# Reading a nanobody interface with a Magasanikbacteria endonuclease

The target was an endonuclease from Candidatus Magasanikbacteria, possibly a single domain of it: MRGYLYLIRSYNCKRPYLGSCFDVEKRIKEHNCGKNKSTKGKGPWLLDKCWVFDDIVKARKAEYTIKKMKIKLSAEFIEKLVERPE

The starting binder was a nanobody of 122 residues: QVQLQESGGGSVQAGGSLKLSCAASGRNFRINSMGWFRQAPGQDREFVATILRSGRTYYADSVKGRFTISRDNAKNTGYLQMNSLKPEDTAVYYCAAIVSYLDDPDDRELYWGQGTQVTVSS

The predicted pose of the binder on its target:
């Protein structure tokens, strides 16, 4: 089952948010409805980019790996790490 | 450095159609994604639709099948075609765009337009 890695941005939050999910449309709605602890109160959120993976486990590993690097989140850096832009 | 200007709002009867435009202007920029949000009085801004540079689109459940987002990269302009309008679609519609600059493409910023009123009467 496919998974997605996604990057969202808000005017009210300097740092973009990186996440992974099965359904990007549903996840964007959840972020904008305040249903995610990390993004609640910091919306509205606009999708910057997403990347498709063969399965969700790979997308979750990518999210975890990138977040563990503790670097400035950059769509271009993420693109180089993952081979399949949306 | 980038300005977004919405246009195309107005009043229509339920069942009618409107097409919103969002023109981006500025120096040495590229639009990565564009989106539309809306805000009814006394409510938070609600996600409506987004379109990525690739052309991929995403919609809120409440507008799916009725609204179509599109973009013209040569004109730095996004569009929201709104069909089968309902009174609950009444809101100020805001354009948003994430841009990057040609001299620093990793520096991405989100800009908002000023909003355009859409009023749908029963």
């Amino acid at each position: 089952m496919r998974g997605y890695l996604y990057l969202i941005r808000s005017y009210n939050c300097k740092r973009p948010y990186l996440g992974s999910c099965f359904d990007v449309e549903k996840r964007i709605k959840e972020h904008n409805c305040g249903k995610n602890k990390s993004t609640k109160g910091k919306g509205p959120w606009l999708l910057d980019k997403c990347w498709v993976f063969d399965d969700i486990v790979k997308a979750r590993k990518a999210e975890y790996t990138i977040k563990k690097m503790k670097i400035k989140l950059s769509a271009e850096f993420i693109e180089k790490l993952v081979e399949r832009p949306e | 450095q980038v300005q977004l200007q919405e246009s195309g709002g107005g009043s229509v009867q339920a069942g009618g159609s409107l097409k919103l435009s969002c023109a981006a202007s500025g120096r040495n920029f590229r639009i990565n994604s564009m989106g539309w949000f809306r805000q009814a009085p006394g409510q938070d801004r609600e996600f409506v639709a987004t379109i990525l540079r690739s052309g991929r689109t995403y919609y809120a459940d409440s507008v799916k099948g009725r609204f179509t987002i599109s973009r013209d990269n040569a004109k730095n302009t996004g569009y929201l075609q709104m069909n089968s309008l309902k009174p609950e679609d009444t809101a100020v519609y805001y354009c948003a765009a994430i841009v990057s600059y040609l001299d620093d493409p990793d520096d991405r910023e989100l800009y908002w337009g000023q909003g355009t009123q859409v009023t749908v009467s029963s």

The site centred on a target strand running from L46 to C50. Around it lay R9, the loop residues S10, Y11 and P44, a helix bearing V24, E25, I28 and N32, and a patch at S74 and E76. The nanobody met this surface with its three binding loops (CDR1, CDR2 and CDR3) and part of its framework.

Residues are numbered sequentially along each chain, not by an antibody scheme, and every replacement was in the binder. All structures and outcomes here were computed, and none was measured in an experiment.

## Round 1: S33P + G35A

The binder's S33, in CDR1, hydrogen-bonded to the backbone of target L47, and nearby G35 just grazed target L46. With both replaced, the modelled interaction became far weaker, and the starting design stayed. No reliable binding arrangement emerged. Proline has no hydroxyl to offer and alanine needs more room than glycine, so either could have disturbed the fit.

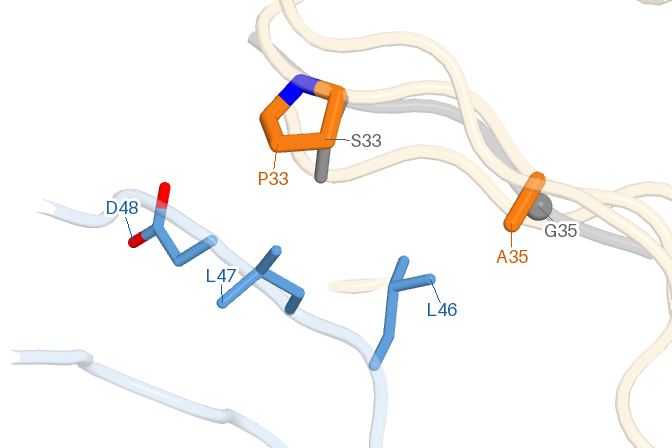
S33P + G35A beside target L46, L47 and D48, with old side chains in gray, new ones in orange and target residues in blue. Here and below, any dashes link polar atoms that lie close in one sampled model; the text counts only contacts that most of the models share.

## Round 2: S33Y + L52K

This round paired S33, with its bond to the target strand, and L52 in CDR2, which rested against the same target L47. The modelled interaction weakened sharply, and the pair was dropped. The binder again found no dependable placement. Tyrosine may have been too bulky, or lysine's charge unwelcome beside a leucine.

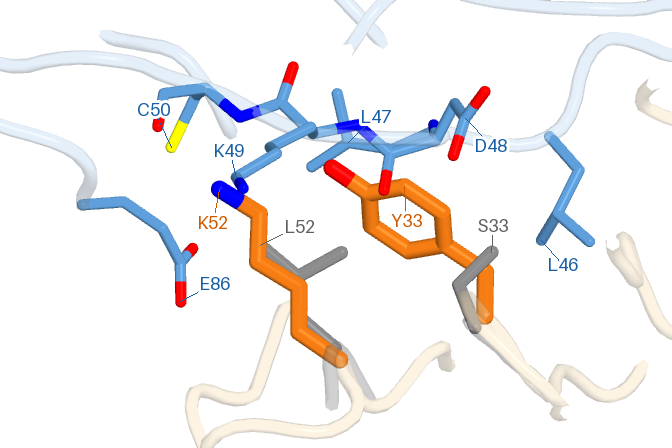
S33Y + L52K overlaid on the earlier design's pose, with target L46 to C50 and E86.

## Round 3: L102E

L102, in CDR3, had no consistent contact with the target. Replacing it strengthened the modelled interaction, and this became the best design so far. The glutamate made no lasting contact either, so contacts do not explain the gain. A charged side chain may simply have suited this part of the loop better than a greasy one.

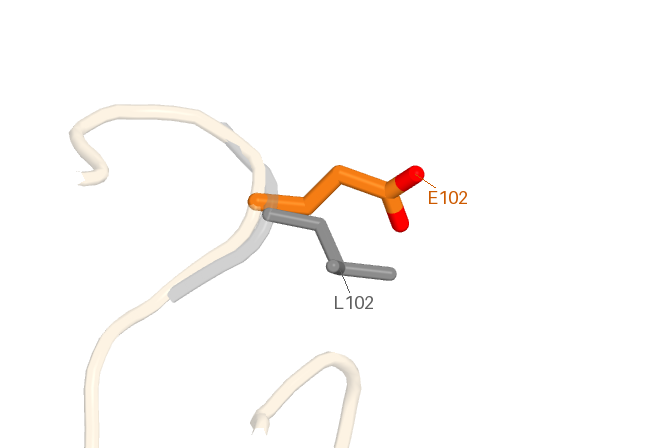
L102E, with no target residue close enough to draw.

## Round 4: Y101R + P105N

In CDR3, Y101 made no regular target contact, while P105 lay against target E76. The modelled interaction grew stronger, and both replacements were carried forward.

R101 stayed clear of the target and N105 only brushed E76, but the binder's D106 now rested against E76 and hydrogen-bonded to its backbone. Removing a rigid proline may have let the loop settle there, although neither replacement was tried alone.

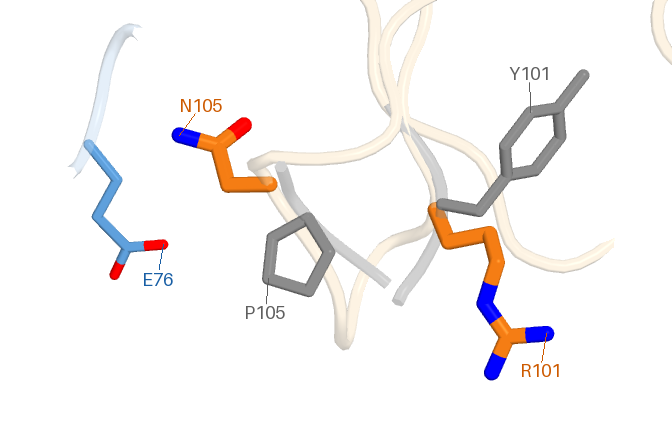
Y101R + P105N, shown with target E76.

## Round 5: Y58L + Y59S

Y58, in CDR2, lay across target V24, E25, I28 and L47, and the backbone of Y59 hydrogen-bonded to E25. The result was a weaker modelled interaction, so neither replacement was kept.

L58 no longer reached I28, and S59 lost the hydrogen bond. The binder's R56 gained contact with target C50, but framework residue F47 left target I28 and N32. Removing both rings probably shifted this edge of the binder against the helix.

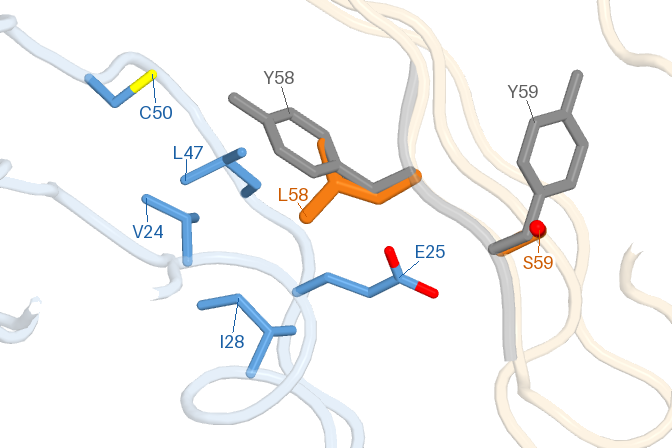
Y58L + Y59S with target V24, E25, I28, L47 and C50.

## Round 6: G35Y + R56L

Both old residues made only faint contact, G35 with target L46 and R56 with target Y4 and C50. The modelled interaction was much weaker, and the pair was discarded. There was no trustworthy complex to inspect. A tyrosine ring in a glycine's space could have crowded the target strand, but R56L may also have contributed.

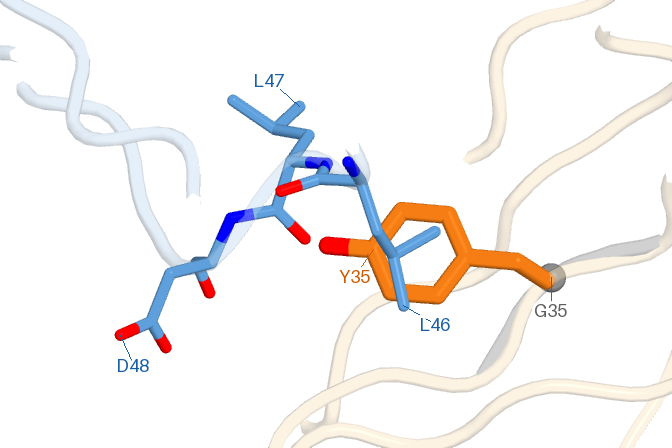
G35Y overlaid on the earlier design's pose, with target L46, L47 and D48.

## Round 7: Y58F + R108Y

Y58 bridged the target's helix and L47. R108, in CDR3, formed a salt bridge with target D48 and lay against R9, despite their like charges. Together the replacements greatly weakened the modelled interaction and were not retained. No convincing placement remained. Losing the salt bridge seemed the likelier cause, since Y58F removed only a hydroxyl.

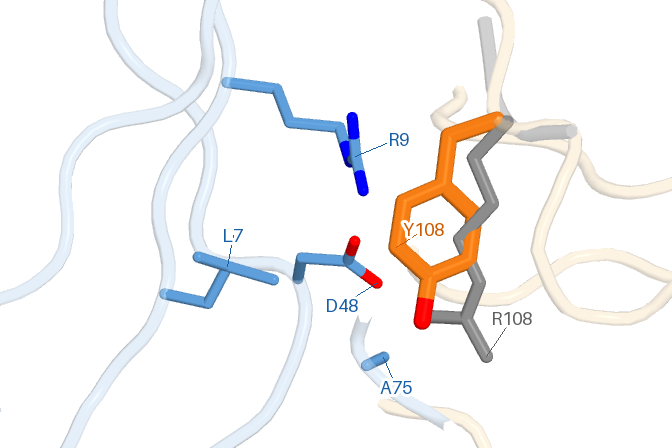
R108Y overlaid on the earlier design's pose, with target L7, R9, D48 and A75.

## Round 8: E109N + L110F

E109 had no stable target contact, whereas its CDR3 neighbour L110 nestled against target R9, S10 and L46. The modelled interaction came out stronger, and both replacements joined the best design so far.

F110 kept those contacts and added target Y11, while N109 remained unengaged. The binder's R108 reached target A75 and came near positively charged K49. In the framework, F37 lost target L46 and R45 lost target P44. The broader ring plausibly covered this patch better, though removing the charge at 109 could also have helped.

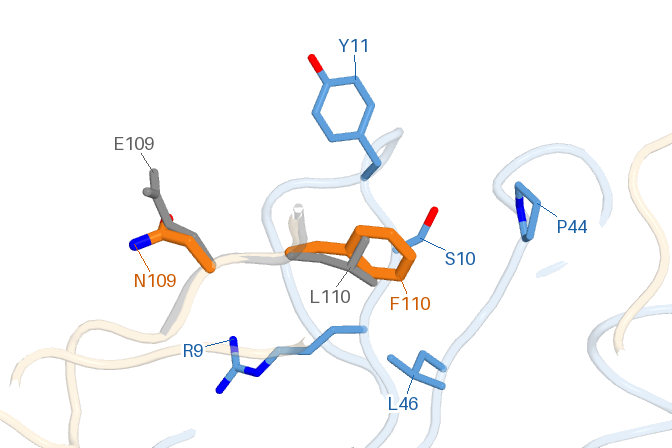
E109N + L110F with target R9, S10, Y11, P44 and L46.

## Round 9: I98V

I98, in CDR3, sat against target R9, L46 and D48. Shortening it by one carbon weakened the modelled interaction, so isoleucine stayed. Valine touched the same residues, and the binder's R108 even moved away from the like charge of target K49. The smaller side chain probably filled the space less snugly: having the same neighbours does not guarantee the same fit.

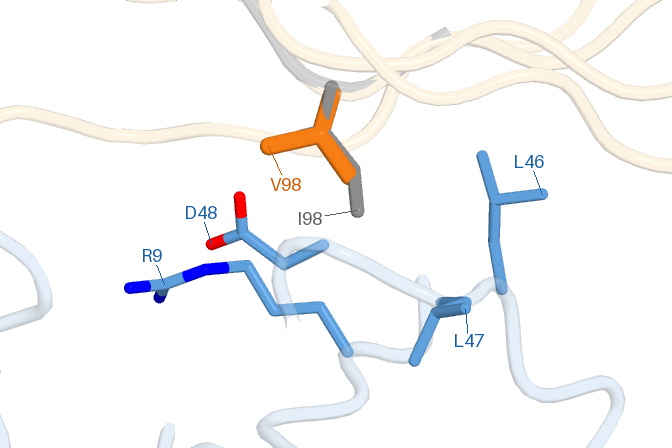
I98V with target R9, L46, L47 and D48.

## Round 10: R56Y + A96V

R56 skimmed target Y4, and A96, at the base of CDR3, lightly touched target L46. A large drop in the modelled interaction ruled the pair out.

Y56 made no sustained contact. V96 pressed more fully against L46, yet the binder's F47 lost target I28 and N32. Extra bulk at 96 may have levered the binder off the helix, though the effect of R56Y could not be separated.

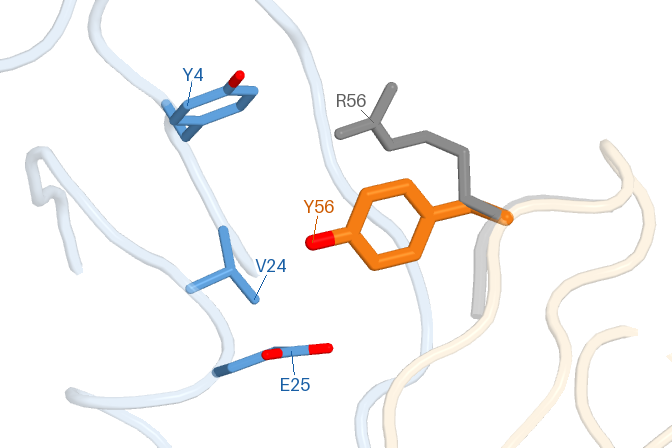
R56Y with target Y4, V24 and E25.

## Round 11: S33H + Y58R

S33 held the backbone of target L47, while Y58 covered its side chain and the adjoining helix. The modelled interaction turned far weaker, and the best design so far stood. The variant had no well-defined placement. Histidine may have crowded the strand, and arginine, despite the nearby target E25, may have matched the hydrophobic V24, I28 and L47 poorly.

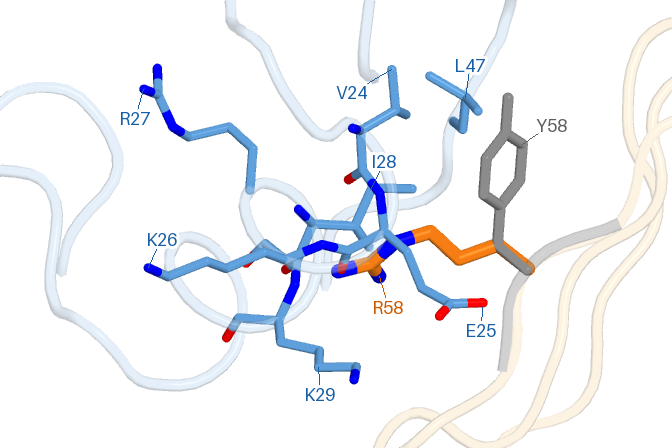
Y58R overlaid on the earlier design's pose, with target V24 to K29 and L47.

## Round 12: R30Y + S33R

In CDR1, R30 had no persistent target contact, and S33 made its bond to target L47. This pair left the modelled interaction much weaker and was set aside. No credible complex was predicted. S33R was the more likely culprit, since it put a long side chain where a short one had reached the target backbone.

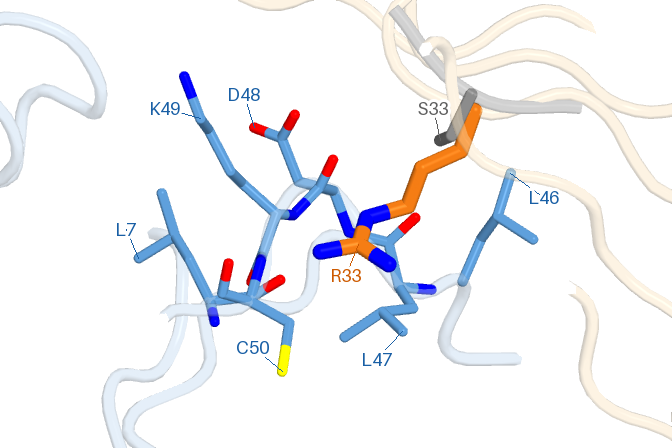
S33R overlaid on the earlier design's pose, with target L7 and L46 to C50.

## Round 13: A97V + R108D

A97 made glancing contact with target L46. R108 touched target R9 and A75 and paired with D48. The modelled interaction fell steeply, and neither replacement survived.

V97 still only grazed L46, while D108 lost steady contact altogether. The binder's N32 and S100 found hydrogen bonds to target D48 and E76, and its F37 regained L46, but F47 and Y58 both lost target I28. Putting an acid in place of D48's positive partner probably contributed to this rearrangement.

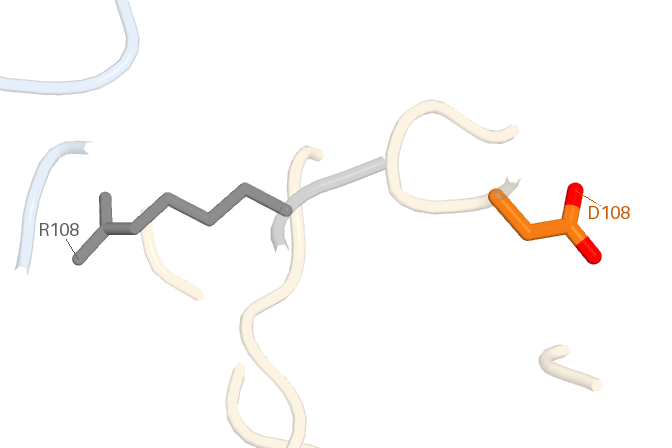
R108D with the old binder overlaid on the new pose and no target residue close enough to draw.

## Round 14: S33P

This time S33, the hydrogen-bond partner of target L47, was replaced alone. The modelled interaction weakened greatly, so serine remained.

Proline lay against target L47 and D48 without the bond. Farther away, the binder's F47 lost target I28 and N32, and Y58 lost I28. This one replacement was therefore enough for a large loss, suggesting that serine helped position the whole binding face.

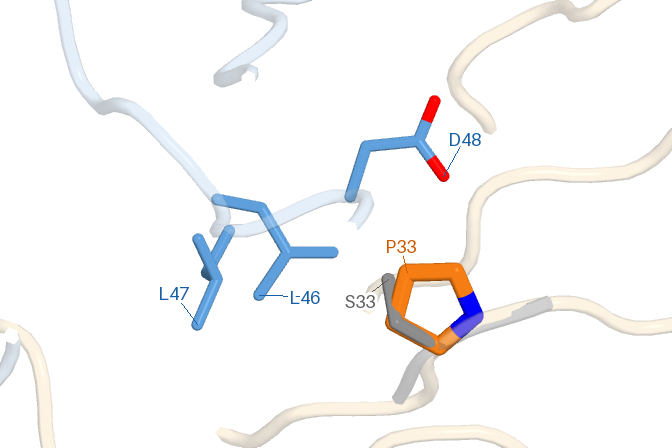
S33P with target L46, L47 and D48.

## Round 15: S33A + R108L

S33 bonded to the target backbone at L47, and R108 supplied the salt bridge to D48. With nonpolar residues at both positions, the modelled interaction was weaker, and the pair was rejected.

The binder docked differently, with A33 brushing target L81 and L108 against target A62. Without its two polar links to the strand, it apparently had too little to hold its earlier position.

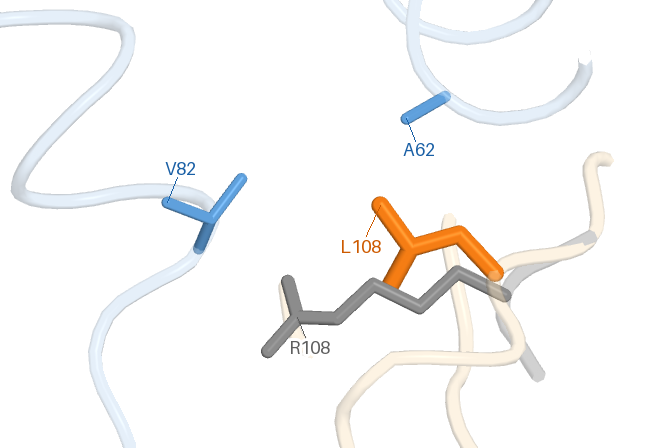
R108L with target A62 and V82, the old binder overlaid on the new pose.

## Round 16: R108N

Here R108 alone changed, from its place among target R9, D48 and A75. The modelled interaction lost strength, and arginine was kept.

N108 made only light contact with target S10, Y11 and C13, and the binder's D106 no longer rested against target E76. A hydrogen bond from binder N32 to D48 and renewed contact between binder F37 and target L46 did not compensate. Asparagine evidently lacked the reach or charge this position needed.

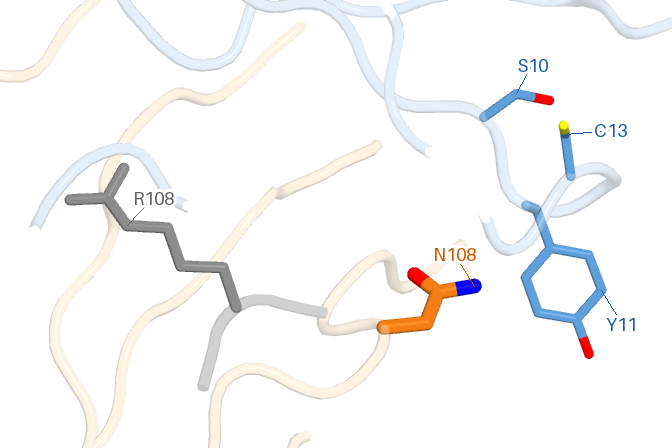
R108N with target S10, Y11 and C13, the old binder overlaid on the new pose.

## Round 17: T57I + Y59D

Both old residues met target E25, T57 marginally and Y59 through a backbone hydrogen bond. Their replacement gave a weaker modelled interaction and was not adopted.

I57 stayed marginal, while D59 lost the bond and brought a negative charge close to E25. Repulsion may have contributed. The bond had also vanished in the Y59S variant, hinting that tyrosine helped hold the backbone in place.

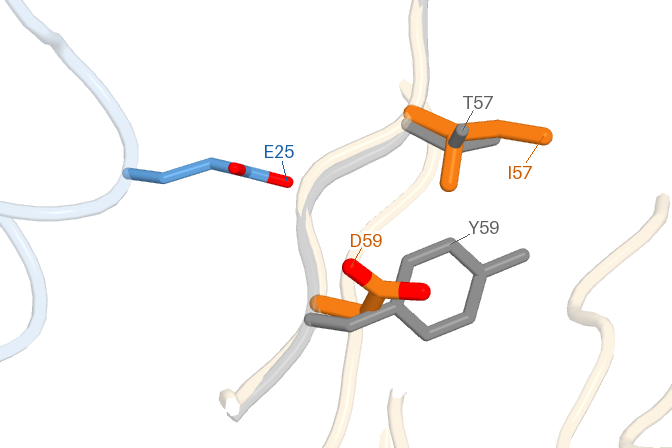
T57I + Y59D with target E25.

## Round 18: N105T

In the best design so far, N105 lay against target E76 and hydrogen-bonded to it. The modelled interaction was essentially unchanged, and asparagine stayed. Threonine made less surface contact but kept a hydrogen bond, suggesting that either small polar side chain could serve.

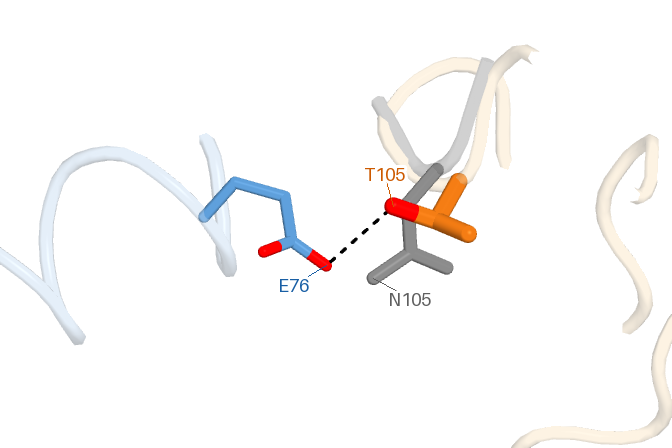
N105T with target E76.

## Round 19: Y58F

Y58, touching target V24, E25, I28 and L47, was now replaced on its own. The modelled interaction held about level, and tyrosine was retained.

Phenylalanine kept all but the I28 contact, so the hydroxyl appeared dispensable. This pointed to R108Y as the main problem in round 7, albeit in an earlier design. It also suggested that position 58 losing I28 could not by itself explain round 5.

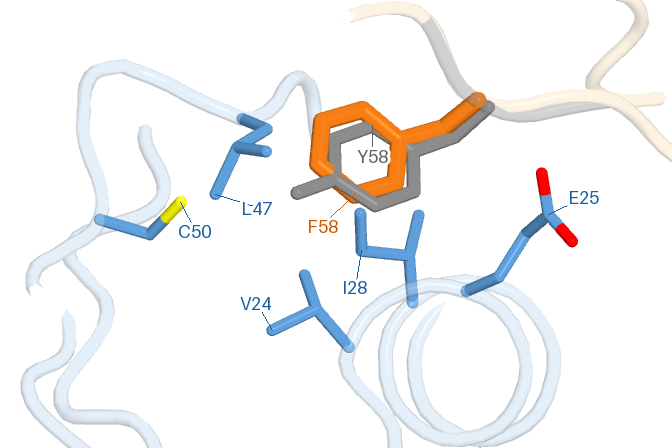
Y58F with target V24, E25, I28, L47 and C50.

## The final design

The best design overall came from round 8 and carried Y101R + L102E + P105N + E109N + L110F, all in CDR3. Its modelled interaction was far stronger than at the start, and its interface was predicted with confidence.

Its sequence was: QVQLQESGGGSVQAGGSLKLSCAASGRNFRINSMGWFRQAPGQDREFVATILRSGRTYYADSVKGRFTISRDNAKNTGYLQMNSLKPEDTAVYYCAAIVSREDDNDDRNFYWGQGTQVTVSS

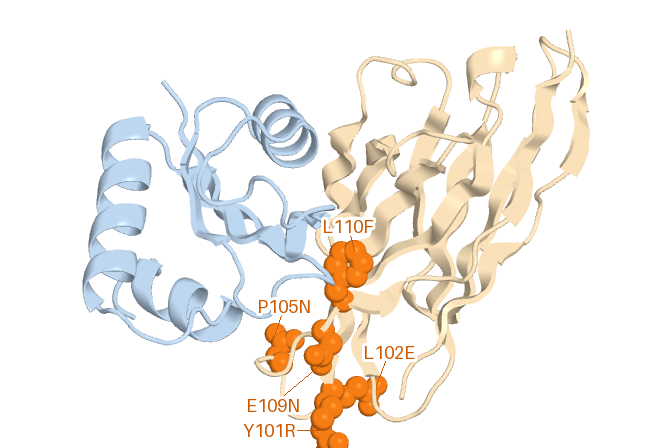
The final complex, with the target in pale blue, the binder in pale orange and side chains that differ from the start as orange spheres.

## What this target wants from a binder

At the target's central strand, the predictions favored serine at binder position 33 for the L47 backbone and arginine at 108 for D48. Every variant that altered either had a weaker modelled interaction, and single replacements confirmed that each mattered. Close hydrophobic filling came from L52 against target L47 and from I98, which outperformed valine.

Along the target helix, they favored an aromatic ring at binder position 58 and keeping Y59 for its backbone bond to E25. Framework residues D61 and K64 added salt bridges to target K29 and E25. Binder F47 covered target I28 and N32, and loss of those contacts repeatedly accompanied weaker predictions.

In CDR3, the favored design placed F110 and the adjoining framework W112 against target Y11, with a small polar residue at 105 and D106 serving the E76 and S74 patch. Glutamate was preferred to leucine at 102 without any steady contact. R101, N105, N109 and F110 arrived in pairs, so their individual contributions remained uncertain.

The predictions argued against proline or bulky side chains at 33 and against removing the long, positive side chain at 108. With less certainty, because these came only from paired replacements, they also disfavored extra bulk at 35 or 96 and an acid at 59 beside target E25.